The starting design was a nanobody (VHH) modelled against a DUF1737 domain-containing protein from Methylopila. All structures and binding outcomes here were computed, not measured.

Target sequence: MKLYRLLTGPDDSAFCKRVSGALSKGWALAGSPSLTYDPVRQTVIAAQAVTKEVPDVEFSDEIKLSDW

Starting design: QVQLQESGGGLVQAGGSLRLSCAASGGDDYYNAMAWFRQAPGKAREFAAGIRLFTGTTDYEDSVKGRFTISRDNAKNTMYLQMNSLKPEDTAVYYCAAFEADEGESIRKERYVDYWGKGTQVTVSS

Predicted complex (target, then binder):
Amino acid sequence: MKLYRLLTGPDDSAFCKRVSGALSKGWALAGSPSLTYDPVRQTVIAAQAVTKEVPDVEFSDEIKLSDW
Amino acid sequence: QVQLQESGGGLVQAGGSLRLSCAASGGDDYYNAMAWFRQAPGKAREFAAGIRLFTGTTDYEDSVKGRFTISRDNAKNTMYLQMNSLKPEDTAVYYCAAFEADEGESIRKERYVDYWGKGTQVTVSS
């Protein structure tokens, strides 16, 4: 099974830490990051997709993606 | 590891108000959601209120909607629970919780919590 996460958050060091944490668990970057401006929050929003191959796992709403 | 410290619990008469605080300190662990769980005597620990830190989106257990308000002061790294119109049924130990939740994941599930506070007792007398 291939799992998917779209990581989103303010463009800051905490976001970089979150992506690095996912990479350390074996997630792979899926495409380039995206940046957009949120005029309501007046901040830049970063997004980075990541994927992971996990054996013999069927997707369910019981999966917490950040645990994998 | 981040440490969560609750305060503001105590004894209050029914109909009264309390404000709980949860200060986060230490560590550099990542989390993007926080919540209050509560455990009444002889019962399982249950979700009461939660907040997604980036969006400010809140979620409330049905029995506390309209009476409890969760909020976060990002500058102080502190979460609050304003509890109004308190009832004897609100008597419980209240625990601060922090965790990573992806968009669309529930912030209500106890098993998803990564970091717990020690709890603060709230007692509502009739």
């Amino acid at each position: 099974m291939k799992l998917y996460r779209l990581l989103t958050g303010p463009d800051d060091s905490a976001f970089c830490k979150r992506v690095s944490g996912a990479l350390s668990k074996g997630w792979a970057l899926a495409g380039s990051p995206s940046l957009t401006y949120d005029p309501v929050r007046q901040t830049v929003i970063a997004a980075q997709a990541v994927t992971k191959e996990v054996p013999d796992v069927e997707f369910s709403d019981e999966i917490k993606l950040s645990d994998w | 590891q981040v440490q969560l410290q609750e305060s503001g619990g105590g004894l209050v008469q029914a109909g009264g108000s309390l404000r709980l605080s949860c200060a986060a300190s230490g560590g550099d662990d990542y989390y993007n959601a926080m919540a209050w769980f509560r455990q009444a005597p002889g019962k399982a620990r249950e979700f009461a209120a939660g907040i997604r830190l980036f969006t400010g989106t809140t979620d409330y257990e049905d029995s506390v909607k309209g009476r409890f308000t969760i909020s976060r002061d990002n500058a102080k790294n502190t979460m609050y629970l304003q509890m109004n119109s308190l009832k004897p049924e609100d008597t419980a130990v209240y625990y601060c919780a922090a965790f990573e939740a992806d968009e669309g994941e529930s912030i209500r599930k106890e098993r998803y919590v990564d970091y717990w506070g020690k709890g603060t007792q709230v007692t509502v007398s009739s």

Residues are numbered sequentially along each chain, not by an antibody scheme. The binder's CDR3 supplied most of the interface. Its E100 and D102 formed salt bridges with target R5 and R18, while its E105, K109, R111, Y112 and D114 engaged the target segment from E62 to L65. In CDR1, D28 and Y30 met the target helix bearing A14, K17 and R18. In CDR2, F54 rested against target G9, P10, R41, T43 and I45. This design was the first template, meaning the best design so far, on which substitutions were made.

## Design 1

Y30->H, D102->S and Y112->F changed residues that touched, respectively, target A14 and R18, R5 and R18, and E62 and K64. According to the model, the combination likely diminished binding greatly. No reliable pose emerged. Losing the charge of binder D102 may have mattered, but no substitution was isolated.

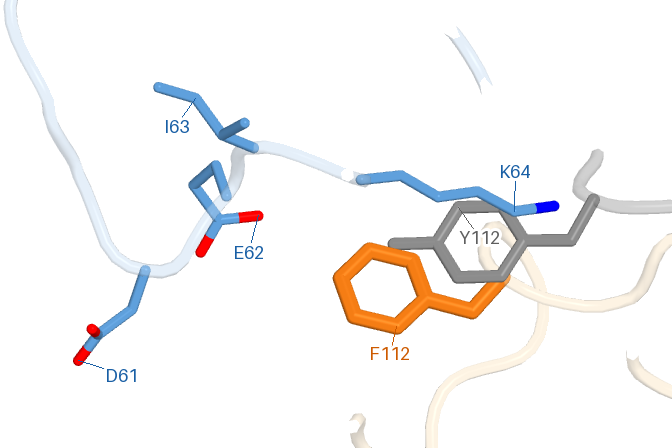
Y112->F beside target D61 to K64, with the old side chain gray, the new one orange and target residues blue. In every panel, a dashed line is a polar contact in that particular model; some don't hold up in repeat predictions, and the text doesn't count them.

## Design 2

D28->E lengthened a residue whose backbone hydrogen-bonded to target K17. This form was predicted to grip the target far less tightly and could not be placed with confidence. Charge was conserved, so side-chain length may matter to the shape of CDR1.

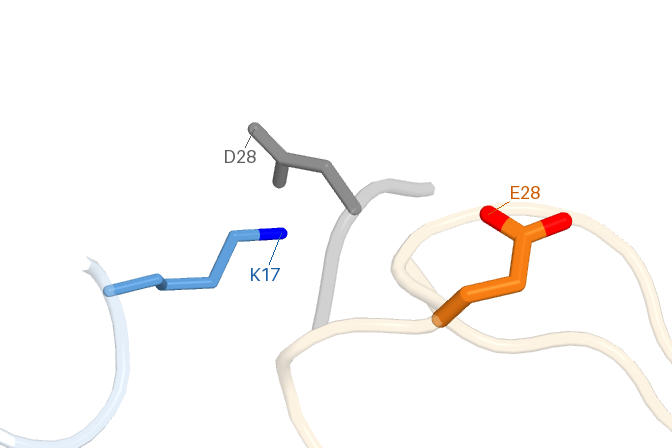
D28->E near target K17, laid onto the template's pose.

## Design 3

D28->E, Y30->T and R111->Y altered the two CDR1 residues on the target helix and an arginine paired with target E62. Relative to the template, they seemed to strongly disfavor complex formation in the model. The binding mode was unresolved, and D28->E, already costly alone, could have accounted for the loss.

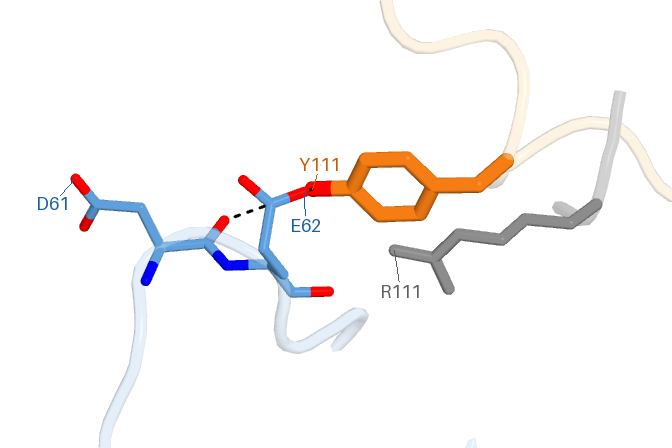
R111->Y beside target D61 and E62.

## Design 4

T55->E, E100->W and E105->Q replaced a residue grazing target R41, an acid bridging target R5 and R18, and a contact with target K64 and L65. Predicted binding dropped sharply, leaving no dependable pose. Removal of the acid facing the arginines was one plausible cause.

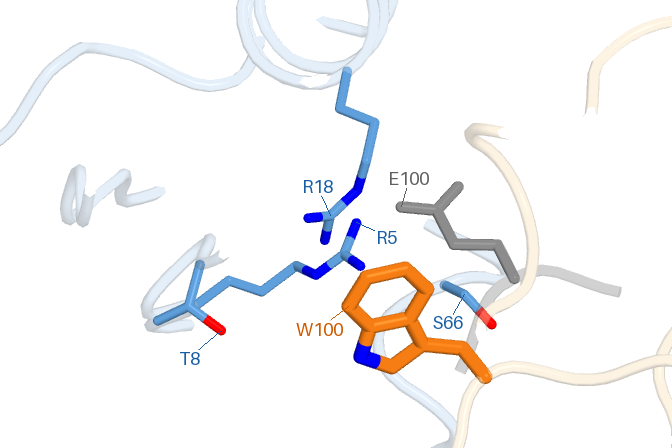
E100->W among target R5, T8, R18 and S66.

## Design 5

E100->Y alone replaced the glutamate that paired with target R5 and R18 and lay against target S66. When it was introduced, the modelled complex was much weaker. Its geometry was uncertain, but a neutral ring probably could not stand in for a carboxylate beside two positive charges.

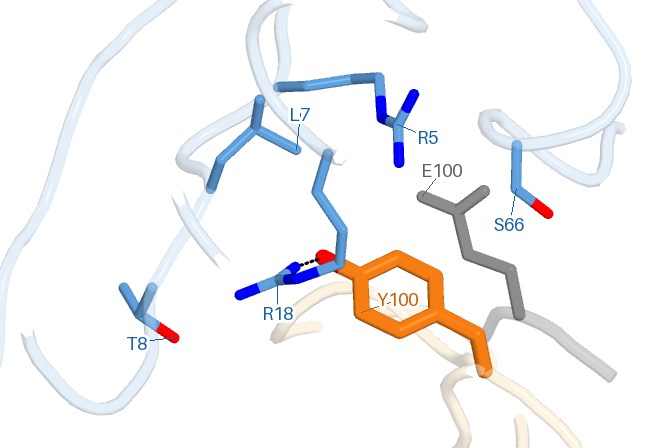
E100->Y among target R5, L7, R18 and S66.

## Design 6

D29->L, F54->Y and Y112->S changed a residue without stable contacts, the ring on the patch around target P10, and the ring against target K64. The model indicated that they likely diminished binding. Binder L29 stayed unengaged, Y54 gained a hydrogen bond to target D38 but left target G9, and binder S112 still touched target K64 but no longer E62. The added polar bonds apparently did not offset the losses, though the cause could not be assigned to one position.

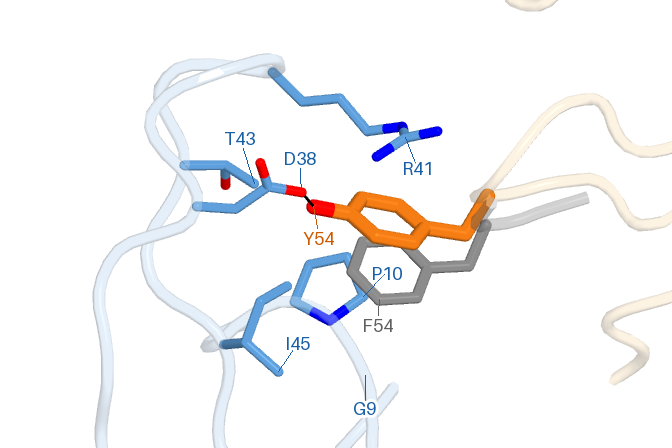
F54->Y among target G9, P10, D38, R41, T43 and I45.

## Design 7

D28->S removed the charge from the residue whose backbone bonded to target K17. The serine form was expected to hold the target less tightly. That bond disappeared, as did the contacts of binder E105 with target K64 and binder Y112 with target E62. Since glutamate had also fared poorly, aspartate may position the loop through both length and charge.

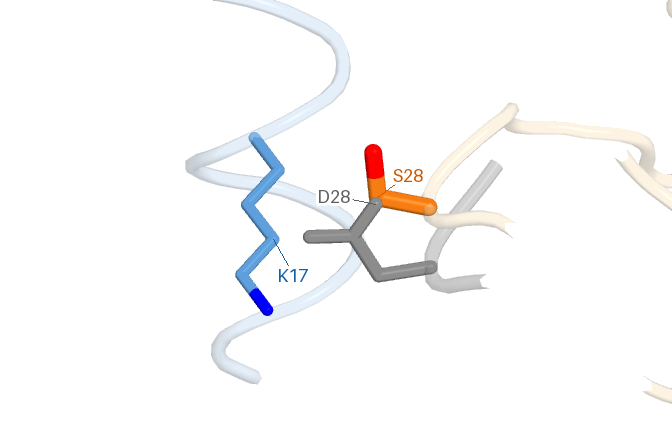
D28->S near target K17.

## Design 8

Y30->F, A101->Y and E105->Q changed the ring on target A14 and R18, an alanine just reaching target R18, and a glutamate contacting target K64 and L65. Compared with the template, the set appeared to favor complex formation in the model, and all three were carried forward.

Binder F30 additionally reached target K17, the binder backbone at Y101 bonded to target R18, and binder Q105 bonded to the target backbone at I63 and L65. Elsewhere, binder D102 and Y112 gained contacts with target L65 and D61, respectively, while binder E100 lost its backbone bond to target K64. CDR3 may have seated better overall, but no single substitution could be credited.

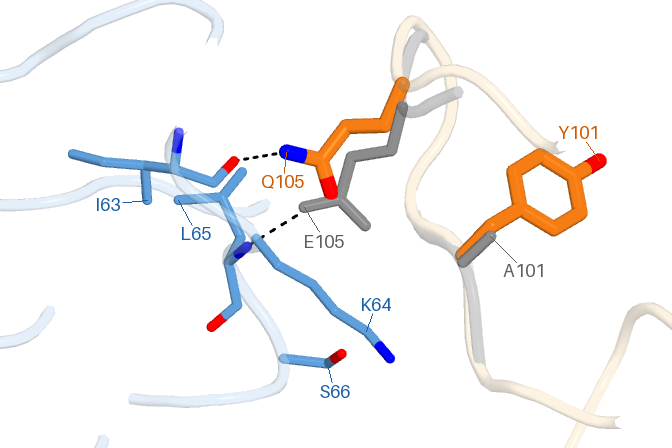
E105->Q and A101->Y with target I63 to S66.

## Design 9

Y112->F removed the hydroxyl from a residue that bonded to the target backbone at D61 and E62 and lay against target K64. Computed binding rose, and this design became the template. Binder F112 packed along target E62, I63 and K64 and kept its own backbone bond to the lysine. The site thus seemed to reward ring packing over a hydroxyl, suggesting that the other substitutions had driven the loss in design 1.

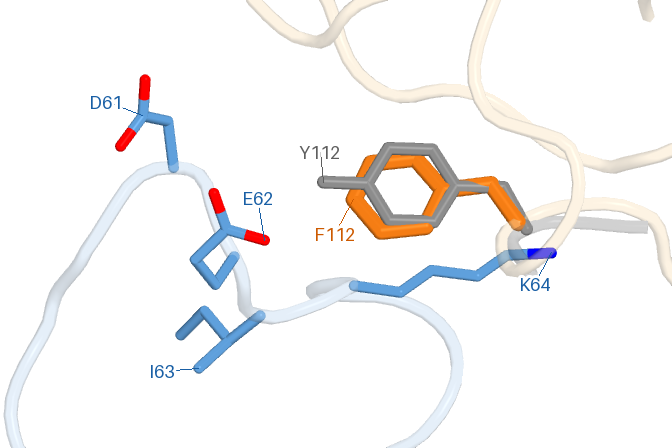
Y112->F beside target D61, E62, I63 and K64.

## Design 10

T57->S, F99->L and Q105->E changed a residue with no lasting contact, one brushing target K64, and the glutamine bonded to target I63 and L65. With these introduced, the predicted complex was tighter, and all three entered the template. Binder S57 and L99 remained peripheral, and the restored E105 kept only the bond to the target L65 backbone. These contacts did not explain the gain.

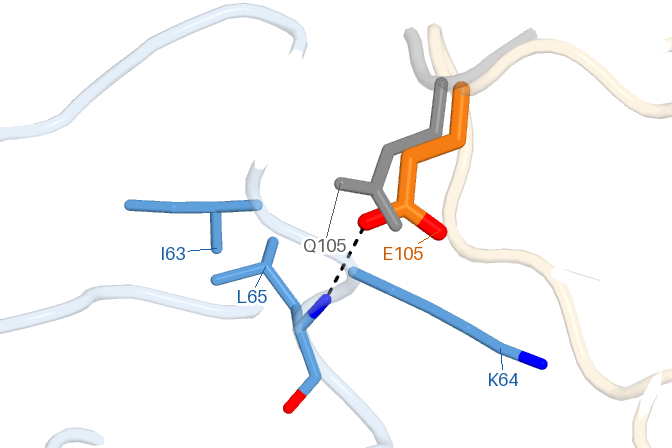
Q105->E beside target I63, K64 and L65.

## Design 11

E100->D shortened the acid that bridged target R5 and R18 and, in this template, again made a backbone bond to target K64. By the model's account, it likely reduced binding. Both salt bridges survived, but packing against target R18 was lost and the backbone bond shifted to target S66. Reach therefore appeared to matter as well as charge.

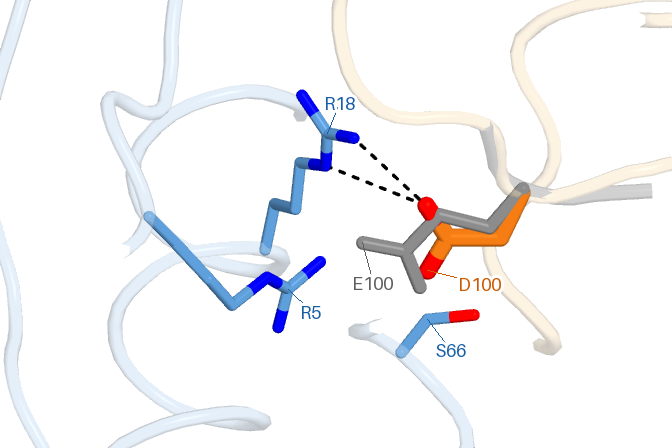
E100->D among target R5, R18 and S66.

## Design 12

E100->L, D102->A and E105->D neutralized both acids facing target R5 and R18 and shortened the one bonded to target L65. This form was predicted to grip far less tightly. No trustworthy arrangement was found, plausibly because the arginines had lost both countercharges.

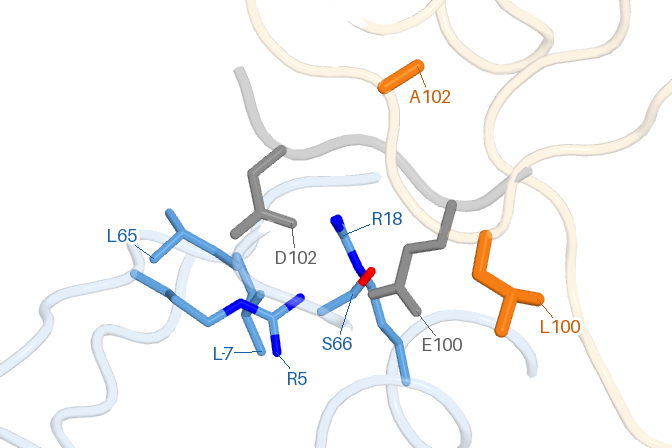
E100->L and D102->A near target R5, R18, L65 and S66, laid onto the template's pose.

## Design 13

D28->N, F54->K and R111->I altered the contacts with target K17, the P10 patch and E62, respectively. Against the template, they seemed to heavily disfavor the modelled complex, and no clear pose resulted. Disturbing all three binding loops at once may have left too little support.

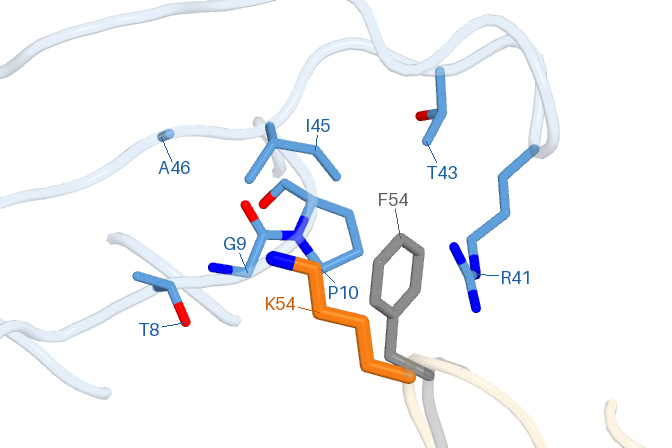
F54->K near target P10, R41, T43 and I45, laid onto the template's pose.

## Design 14

F30->Q, E100->W and R111->K replaced the ring on target A14 and R18, the glutamate at the target arginine pair, and a partner of target E62. Expected binding fell steeply. Binder K111 kept its salt bridge, but Q30 disengaged, and W100 lay against target R18 without charge pairing. Binder Y101 and D102 also lost their bonds to that arginine, and binder D28 released target K17. The damage appeared to center on the target helix.

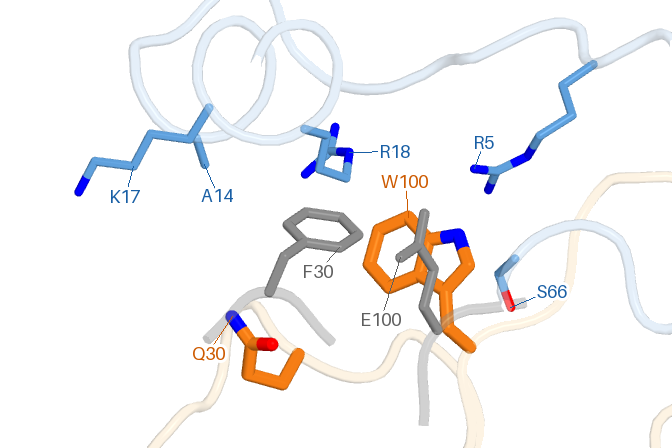
E100->W and F30->Q among target R5, A14, K17, R18 and S66.

## Design 15

F30->Y returned a hydroxyl to the ring on target A14 and R18. With it, the computed complex was essentially no different, and the template was retained. Tyrosine made the same contacts, suggesting that the ring was what counted.

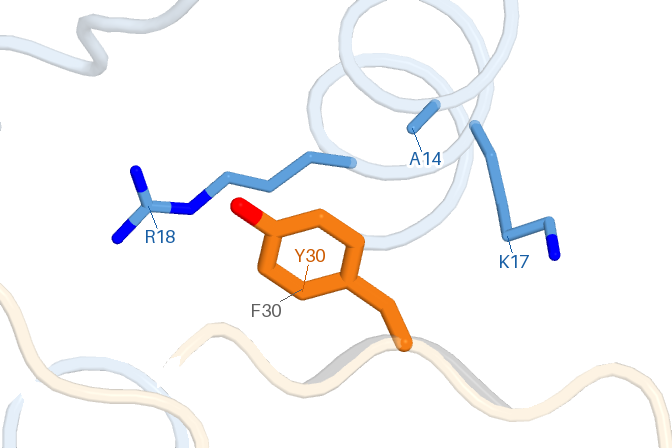
F30->Y beside target A14, K17 and R18.

## Design 16

F30->G, D102->E and F112->I removed the rings on the target helix and on target E62 to K64, and lengthened an acid paired with target R5 and R18. The model suggested that they likely weakened binding severely. With no credible pose, lost aromatic packing could not be distinguished from a poor fit of the longer acid.

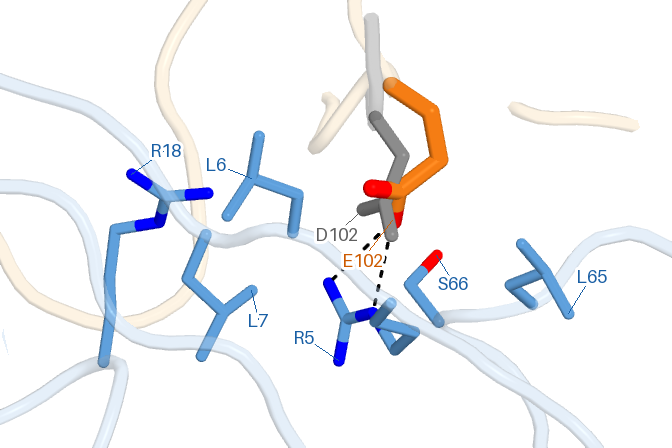
D102->E among target R5, R18, L65 and S66.

## Design 17

F54->M, E100->Q and D102->Y replaced the ring on the target P10 patch and both acids at the target arginine pair. This form was computed to hold the target much more loosely, and its placement was unsettled. As in design 12, loss of the salt bridges was a likely contributor.

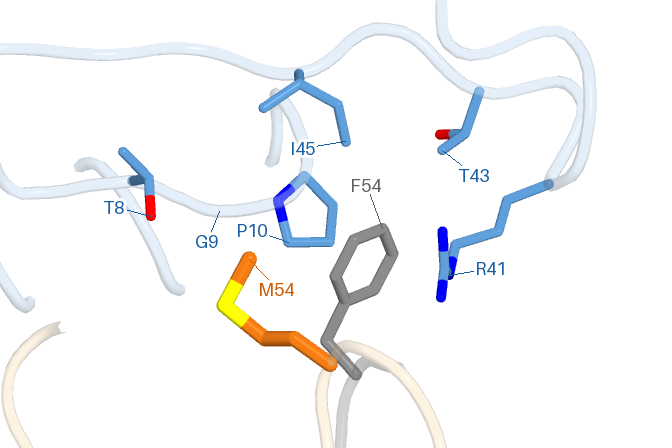
F54->M near target P10, R41, T43 and I45, laid onto the template's pose.

## Design 18

E100->Y, now on the current template, again replaced the glutamate bridging target R5 and R18. It appeared to strongly disfavor complex formation in the prediction. The tyrosine hydrogen-bonded to target R18, but binder Y101 and D102 lost their bonds to that arginine, and binder D28 lost target K17. New backbone bonds from binder F54 and T55 to target R41 did not compensate. The resemblance to design 14 suggested that the glutamate organized the surrounding contacts.

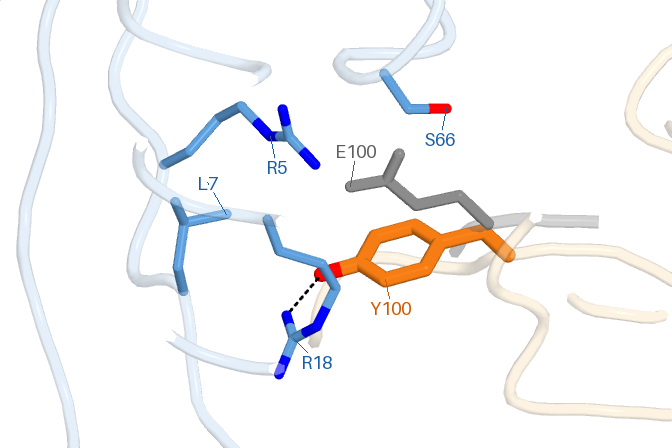
E100->Y among target R5, L7, R18 and S66.

## Final design and target preferences

Design 10 was the best overall and was predicted to bind far better than the start. It carried Y30->F, T57->S, F99->L, A101->Y and Y112->F, and its interface was modelled with confidence.

Final design: QVQLQESGGGLVQAGGSLRLSCAASGGDDFYNAMAWFRQAPGKAREFAAGIRLFTGSTDYEDSVKGRFTISRDNAKNTMYLQMNSLKPEDTAVYYCAALEYDEGESIRKERFVDYWGKGTQVTVSS

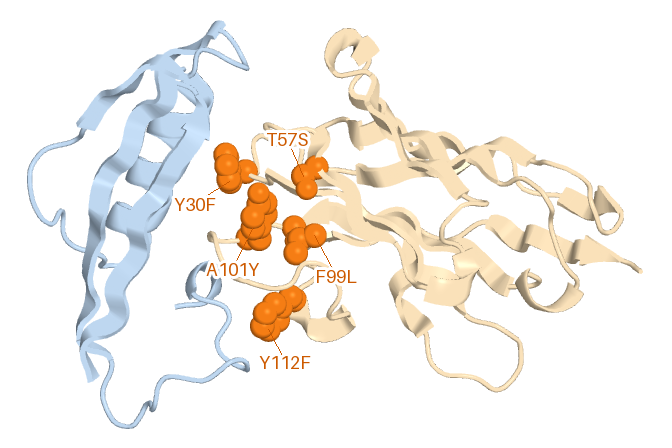
The final complex, with the target pale blue, the binder pale orange and side chains that differ from the start as orange spheres.

The predictions favored an acidic pair, binder E100 and D102, facing target R5 and R18. The evidence was firmest for glutamate at 100, where even aspartate fell short, whereas D102 was only changed in combinations. Aspartate was also preferred at binder position 28, near target K17.

Around this charged center, the favored designs used aromatic packing: phenylalanine or tyrosine at binder position 30, phenylalanine at 112 and, on less direct evidence, phenylalanine at 54. They also kept binder K109 and R111 opposite target E62, and binder D114 opposite target K64. The individual contributions of binder S57, L99 and Y101 remained unknown. The predictions argued against neutralizing or shortening binder E100, replacing D28 and, more tentatively, removing the charge at 102 or the rings at 30, 54 and 112.